Engineer: The target is the GIY-YIG domain of UvrABC system protein C from Prochlorococcus marinus: KSSGCYLFKDIDNNLLYIGKSKKLRSRVSSYFNNYSDLTPRLSLMVRQITEIEIIVTDSEYEALNLESNLIKTNKPYFNI

The starting antibody Fv is: VH: QLQLQESGPGLVKPSETLTLTCTVSGGSVSSRYAYWVWIRQPPGKGLEWIGHITYDGIAYYNPSLKSRVTVSVDTSKNQFSLKLNSVAATDTALYYCARRGFLDQGDTIDIWGQGTLVTVSS VL: QSALTQPASVSGSPGQSITISCTGTSSDVGNIDFLSWYQQHPGKAPELMIYKVSFRPSGVSDRFSGSKSGNTASLTISGLQAEDEADYYCSSYDSSLGWVFGGGTKLTVL

Modelled complex:
Amino acid sequence: KSSGCYLFKDIDNNLLYIGKSKKLRSRVSSYFNNYSDLTPRLSLMVRQITEIEIIVTDSEYEALNLESNLIKTNKPYFNI
Amino acid sequence: QLQLQESGPGLVKPSETLTLTCTVSGGSVSSRYAYWVWIRQPPGKGLEWIGHITYDGIAYYNPSLKSRVTVSVDTSKNQFSLKLNSVAATDTALYYCARRGFLDQGDTIDIWGQGTLVTVSS
Amino acid sequence: QSALTQPASVSGSPGQSITISCTGTSSDVGNIDFLSWYQQHPGKAPELMIYKVSFRPSGVSDRFSGSKSGNTASLTISGLQAEDEADYYCSSYDSSLGWVFGGGTKLTVL
């Protein structure tokens, strides 16, 4: 169980979504286990994922900072 | 550039089925980052979301209409459609098709059709 | 009852500033970070004026601004002009109702 960020990408390598978690494997898996519970926006995003990139950090605070910077820099289609 | 045009009957009898089609030009219904939306507005009243569909045929509907409504997409004709069963006088409205896109990572209706008036009357 | 509540009407004189409110009334109207505002002149389709609470699309006058406090969003029109007379709708996502519009606010320029 590791803290860090996850990046969802589509088949054309477009960046769909960036998130953080203190339990990366559990959080990433949850997107695929409860498909019917996703909002229409997240459902549309998940249906397009073909690649998942993980960046492990040493702490939750590092994950939060990294997430914030990655979102600001990359402006993924599905982030708020 | 992208434009939406509603087409269909202006008059439908009670209990019958209303079918409307939206033709997309200057863009594609196959876009992976858009919802193709139906909205209606009864005369003198507010806007009501009916439902939407995405490129892969996944549709979502207003719960109050869900039992009577179907939205579909036809990628070969670059169109999407609304089917509303068992219409009543309360279904008289101006019907719009629209695109909900991801303007600056938002989730907003950025393109509207001109609207088509449908009257339900004997 | 709409999950988004707007006043039925507001009015102002040319040159004044006015504000139209939009309040989430359901616990299922979650985060209003995607709240948008639409202007509709009589006989015309609605037009997007504000998205993500406070952002203006290209071509919309800077006299239009948006903000939020808690679960209430506000559309402010400064320097009110006759052409601002129209109906205004807010819109957001509700987890149980789907996409919702507020009931609309008729703006009258006196």

How does it sit?

Analyst: All structures and binding changes here are computed predictions, unconfirmed by measurement. Numbering is sequential along each chain. Heavy-chain CDR1 meets target Asp10, Asp12, Tyr77 and Phe78, CDR2 covers target Leu44 and Arg47, and CDR3 gathers around target Arg41. The light chain touches target Pro40, Arg41 and Ile80.

Engineer: What does heavy-chain Thr54Ala do?

Analyst: It ranks worse than the start. Threonine rests against target Leu44 and hydrogen-bonds to Arg47. Losing its hydroxyl may matter, but the variant's pose is too uncertain to tell.

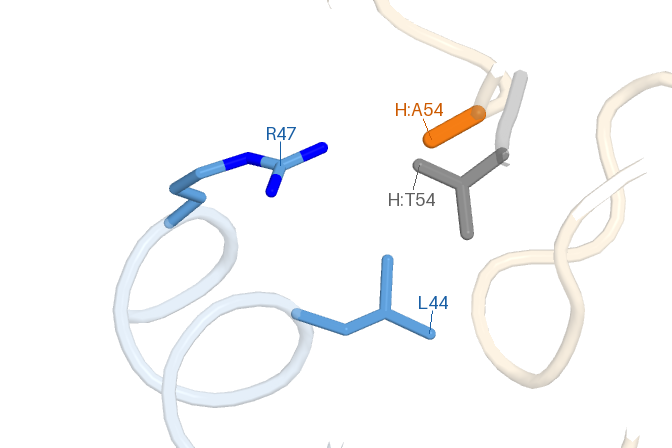
Heavy-chain Thr54Ala beside target Leu44 and Arg47, with the old side chain gray, the new orange and target residues blue. Throughout, dashed lines are the polar contacts of just the one model drawn; the discussion ignores those that don't recur across predictions.

Engineer: And light-chain Trp99Phe?

Analyst: A large predicted loss. This CDR3 tryptophan has no consistent target contact, and the variant cannot be placed reliably, so contacts offer no explanation.

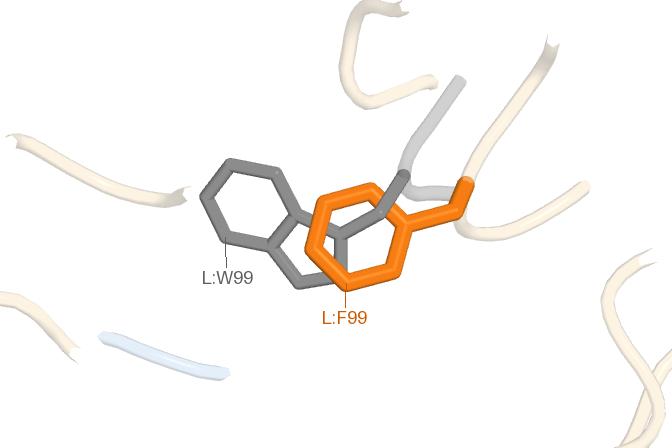
The site of light-chain Trp99Phe.

Engineer: What about heavy-chain Tyr33Pro?

Analyst: Predicted affinity is much lower. Tyrosine hydrogen-bonds to target Asp10 and Asn14 and lies against Tyr77 and Phe78. The new pose is uncertain, but proline removes the aromatic ring and may distort CDR1.

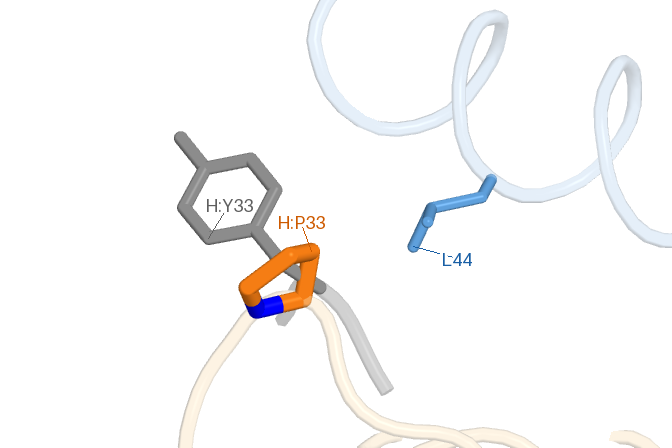
Heavy-chain Tyr33Pro near target Leu44, with the old binder overlaid on the new pose.

Engineer: Heavy-chain Gln105Thr?

Analyst: Computed binding goes down. This CDR3 glutamine hydrogen-bonds to the target backbone at Lys75 and Pro76, and through its own backbone to target Arg41. Threonine may lack the reach, though no dependable pose shows this.

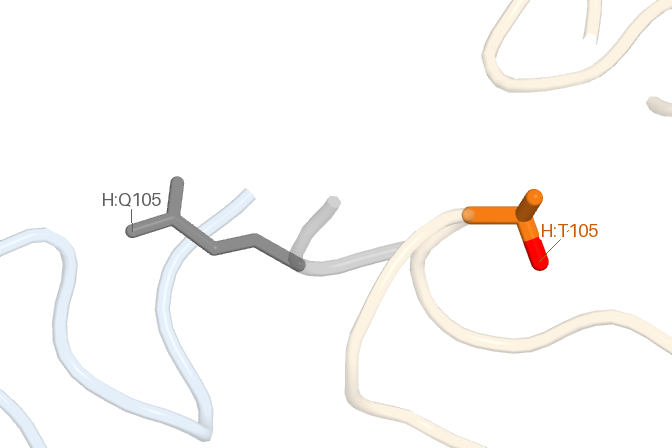
Heavy-chain Gln105Thr, with the old binder overlaid on the new pose.

Engineer: How does heavy-chain Arg100Leu fare?

Analyst: It brings a large predicted gain and becomes the current lead. Arginine has no stable target partner, whereas leucine settles against target Pro40. Heavy-chain Tyr35 also engages that proline, while heavy-chain Tyr60 leaves it and heavy-chain Tyr33 loses its hydrogen bonds. A nonpolar side chain plausibly suits the proline ring better than a charged one.

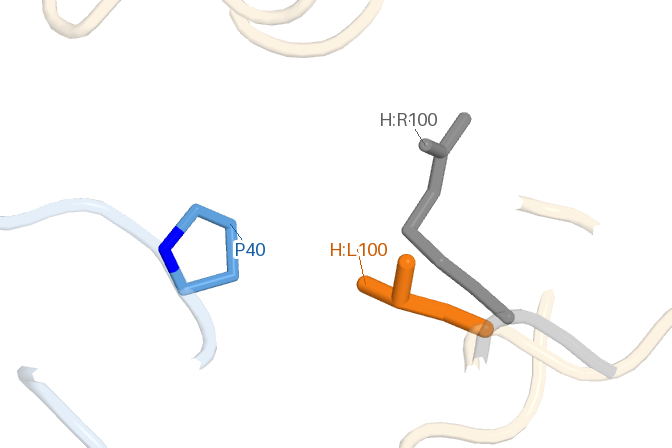
Heavy-chain Arg100Leu beside target Pro40, with the old binder overlaid on the new pose.

Engineer: With that carried forward, what about heavy-chain Gln105Asp?

Analyst: It ranks far worse. In the current lead, glutamine lies against target Arg41 and Asn79 and hydrogen-bonds with both. Aspartate, shorter and charged, gives up those contacts and only grazes target Ile80.

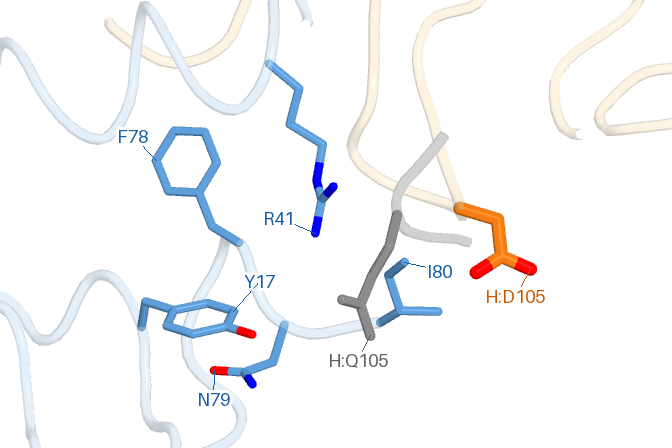
Heavy-chain Gln105Asp with target Arg41, Asn79 and Ile80.

Engineer: And heavy-chain Gly106Trp?

Analyst: Computed binding falls sharply. Glycine brushes target Arg41, while tryptophan finds no lasting contact. Heavy-chain Arg32 also loses its salt bridges to target Asp10 and Asp12, suggesting that the bulk shifts the wider interface.

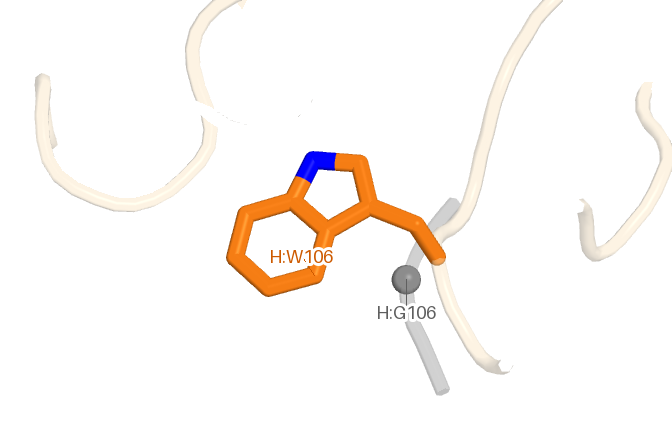
The site of heavy-chain Gly106Trp.

Engineer: Heavy-chain Gln105Tyr?

Analyst: It is predicted to bind much more weakly. The ring rests on target Asn79 and Ile80, but glutamine's hydrogen bonds disappear and heavy-chain Leu100 leaves target Pro40. Aromatic packing apparently cannot compensate.

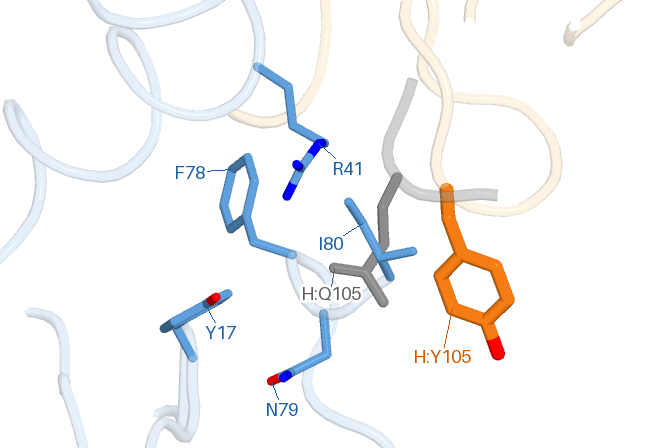
Heavy-chain Gln105Tyr with target Arg41, Asn79 and Ile80.

Engineer: What happens with heavy-chain Gln105Glu?

Analyst: Predicted affinity is lower. Glutamate keeps the contacts with target Arg41 and still touches Asn79, while the hydrogen bond to the target backbone moves to Ile80. With the shape so similar, charge may be the cost.

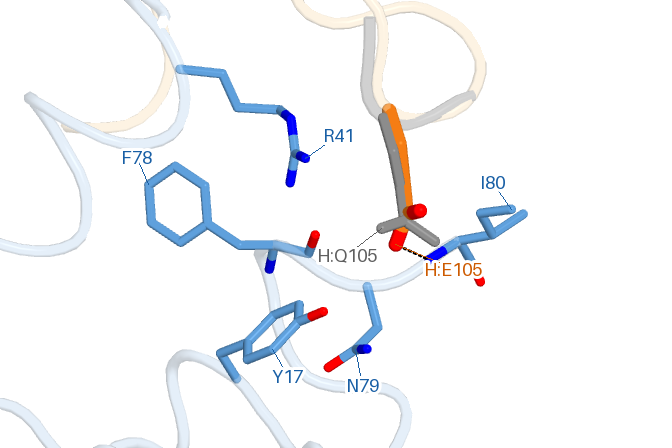
Heavy-chain Gln105Glu with target Arg41, Asn79 and Ile80.

Engineer: And heavy-chain Asp107Trp?

Analyst: That gives a large predicted loss. This CDR3 aspartate fits against target Pro40 and Arg41, hydrogen-bonding to the latter's backbone. Tryptophan probably cannot reproduce that compact polar fit, although its pose is unresolved.

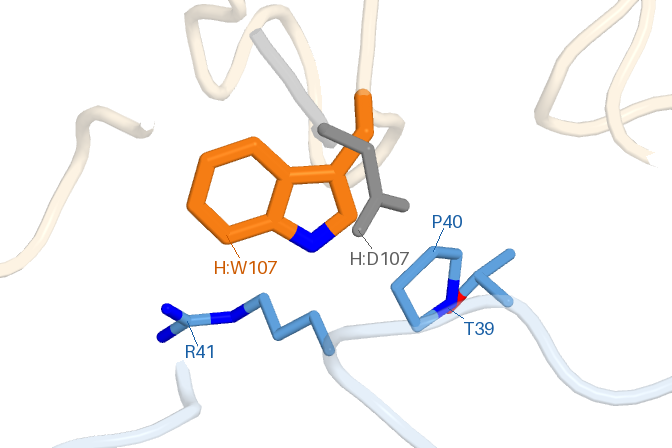
Heavy-chain Asp107Trp with target Thr39, Pro40 and Arg41.

Engineer: Heavy-chain Gly106Asp?

Analyst: It ranks worse. Glycine's light touch on target Arg41 goes, and aspartate gains no steady partner. As with tryptophan here, the heavy-chain Arg32 salt bridges are lost.

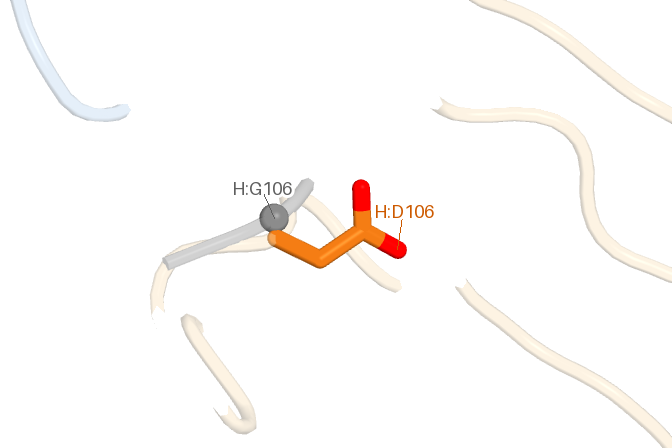
The site of heavy-chain Gly106Asp.

Engineer: What about heavy-chain Gly106Glu?

Analyst: Predicted affinity drops steeply. There is no trustworthy pose, but losses with both aromatic and acidic replacements suggest the loop needs glycine's small size or flexibility beside target Arg41.

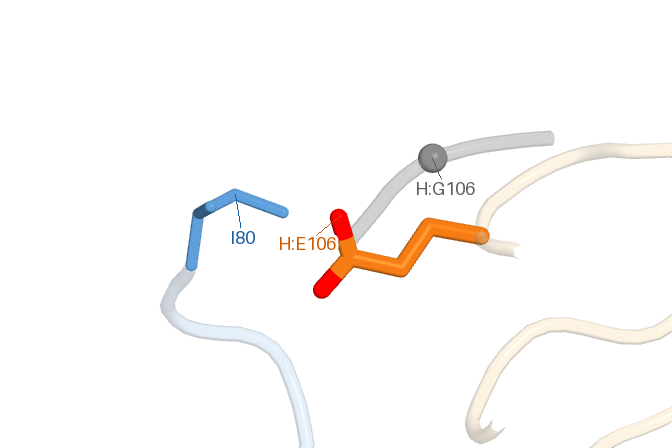
Heavy-chain Gly106Glu near target Ile80, with the old binder overlaid on the new pose.

Engineer: How does heavy-chain Asp107Gln compare?

Analyst: It ranks far worse. Glutamine touches target Thr39 and Pro40 but lacks aspartate's bond to the Arg41 backbone, and heavy-chain Leu100 loses target Pro40. Polarity alone seems insufficient.

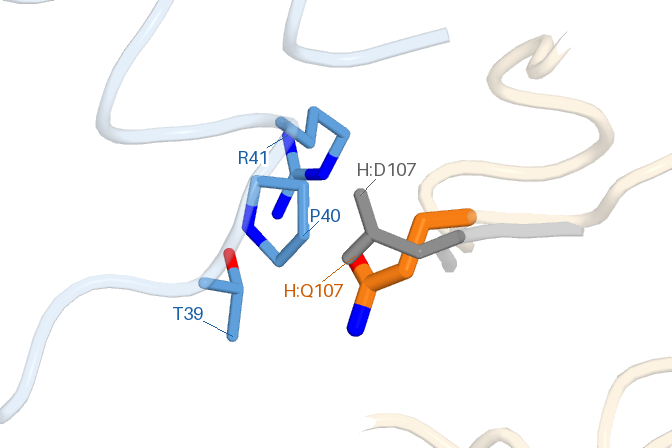
Heavy-chain Asp107Gln with target Thr39, Pro40 and Arg41.

Engineer: And light-chain Phe34Leu?

Analyst: Computed binding goes up slightly, making this the current lead. The CDR1 phenylalanine only skims target Thr39, whereas leucine nestles against it, perhaps because a branched side chain fits better. Heavy-chain Tyr60 gains a hydrogen bond to target Arg47, though heavy-chain Gln105 loses its packing against target Arg41.

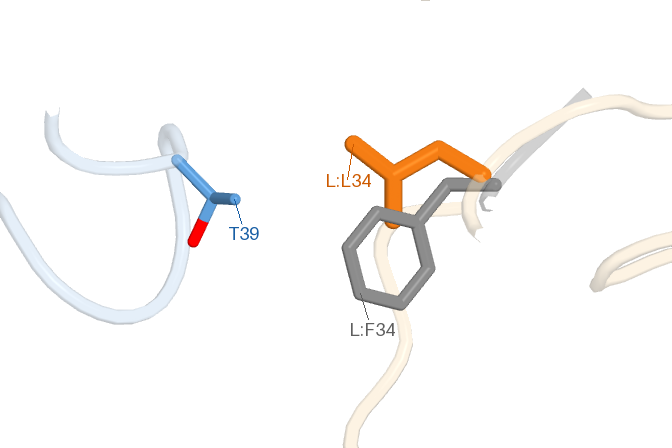
Light-chain Phe34Leu beside target Thr39.

Engineer: Heavy-chain Gln105Gly?

Analyst: A slight predicted loss. Glycine gives up the hydrogen bonds with target Arg41 and Asn79, retaining only faint contact with Arg41 and Ile80. The modest cost suggests that an ill-suited side chain here can hurt more than having none.

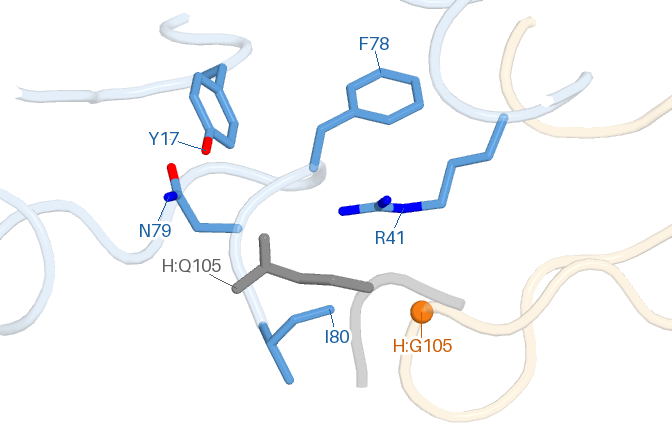
Heavy-chain Gln105Gly with target Arg41, Asn79 and Ile80.

Engineer: What does heavy-chain Thr54Ala do on the current lead?

Analyst: This variant is predicted to bind slightly more tightly and becomes the current lead. Alanine loses threonine's hydrogen bond and hardly reaches target Leu44 and Arg47. However, heavy-chain Tyr55 now meets target Leu44, and heavy-chain Tyr60 bonds to target Ser43. The same edit ranks worse on the starting design, so its effect appears to depend on the surrounding interface.

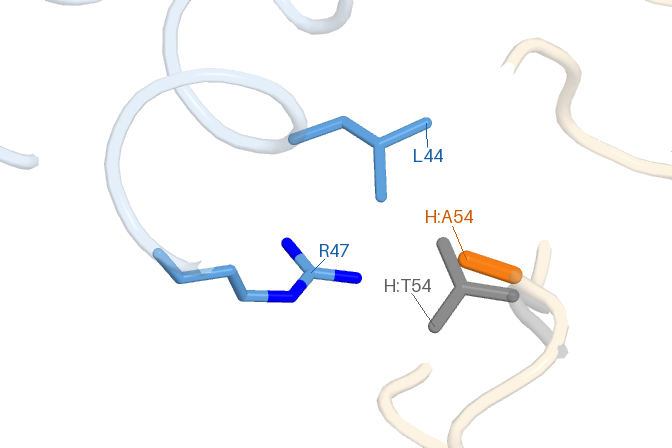
Heavy-chain Thr54Ala beside target Leu44 and Arg47.

Engineer: And heavy-chain Tyr33Arg?

Analyst: Computed binding goes down. Arginine keeps the packing against target Tyr77 and Phe78 and adds a bond to the Tyr77 backbone. Losses elsewhere may outweigh that: heavy-chain Arg32 loses its salt bridge to target Asp10, and heavy-chain Gln105 its backbone bond with target Ile80.

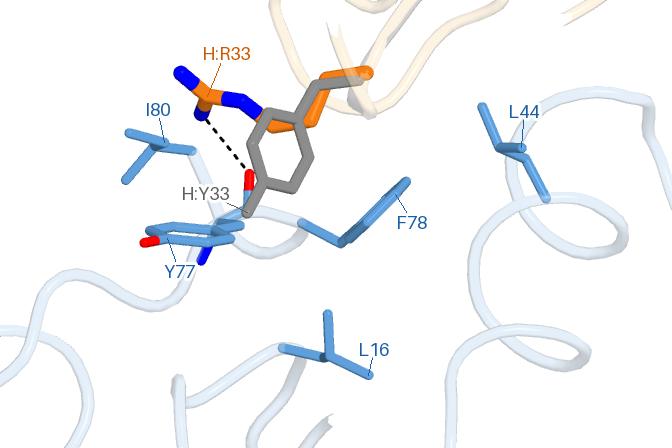
Heavy-chain Tyr33Arg with target Tyr77 and Phe78.

Engineer: Which design ranks best overall?

Analyst: The one combining heavy-chain Arg100Leu and Thr54Ala with light-chain Phe34Leu. It ranks far better than the start, with a confidently predicted interface: VH: QLQLQESGPGLVKPSETLTLTCTVSGGSVSSRYAYWVWIRQPPGKGLEWIGHIAYDGIAYYNPSLKSRVTVSVDTSKNQFSLKLNSVAATDTALYYCARLGFLDQGDTIDIWGQGTLVTVSS VL: QSALTQPASVSGSPGQSITISCTGTSSDVGNIDLLSWYQQHPGKAPELMIYKVSFRPSGVSDRFSGSKSGNTASLTISGLQAEDEADYYCSSYDSSLGWVFGGGTKLTVL

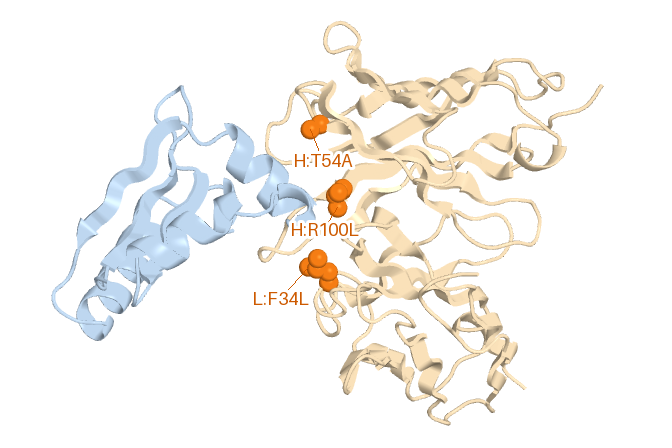
The final complex, target pale blue and binder pale orange, with side chains differing from the start as orange spheres.

Engineer: What does this target want from a binder?

Analyst: The predictions favor nonpolar packing around target Pro40, supplied by heavy-chain Leu100 and Tyr35 and light-chain Tyr93, with a small benefit from light-chain Leu34 nearby. Aromatic heavy-chain Tyr33, Tyr55 and Phe102 cover target Leu44, Tyr77 and Phe78. Complementary charges pair heavy-chain Arg32 with target Asp10 and Asp12, and heavy-chain Asp56 with target Arg47, though no variant tests those pairs directly.

Around target Arg41, the predictions favor heavy-chain Gln105 for its neutral amide, Gly106 for its lack of a side chain and Asp107 for its short acidic one. They disfavor bulk or added negative charge in that stretch, arginine at heavy-chain position 100, proline or arginine at heavy-chain position 33, and phenylalanine in place of light-chain Trp99.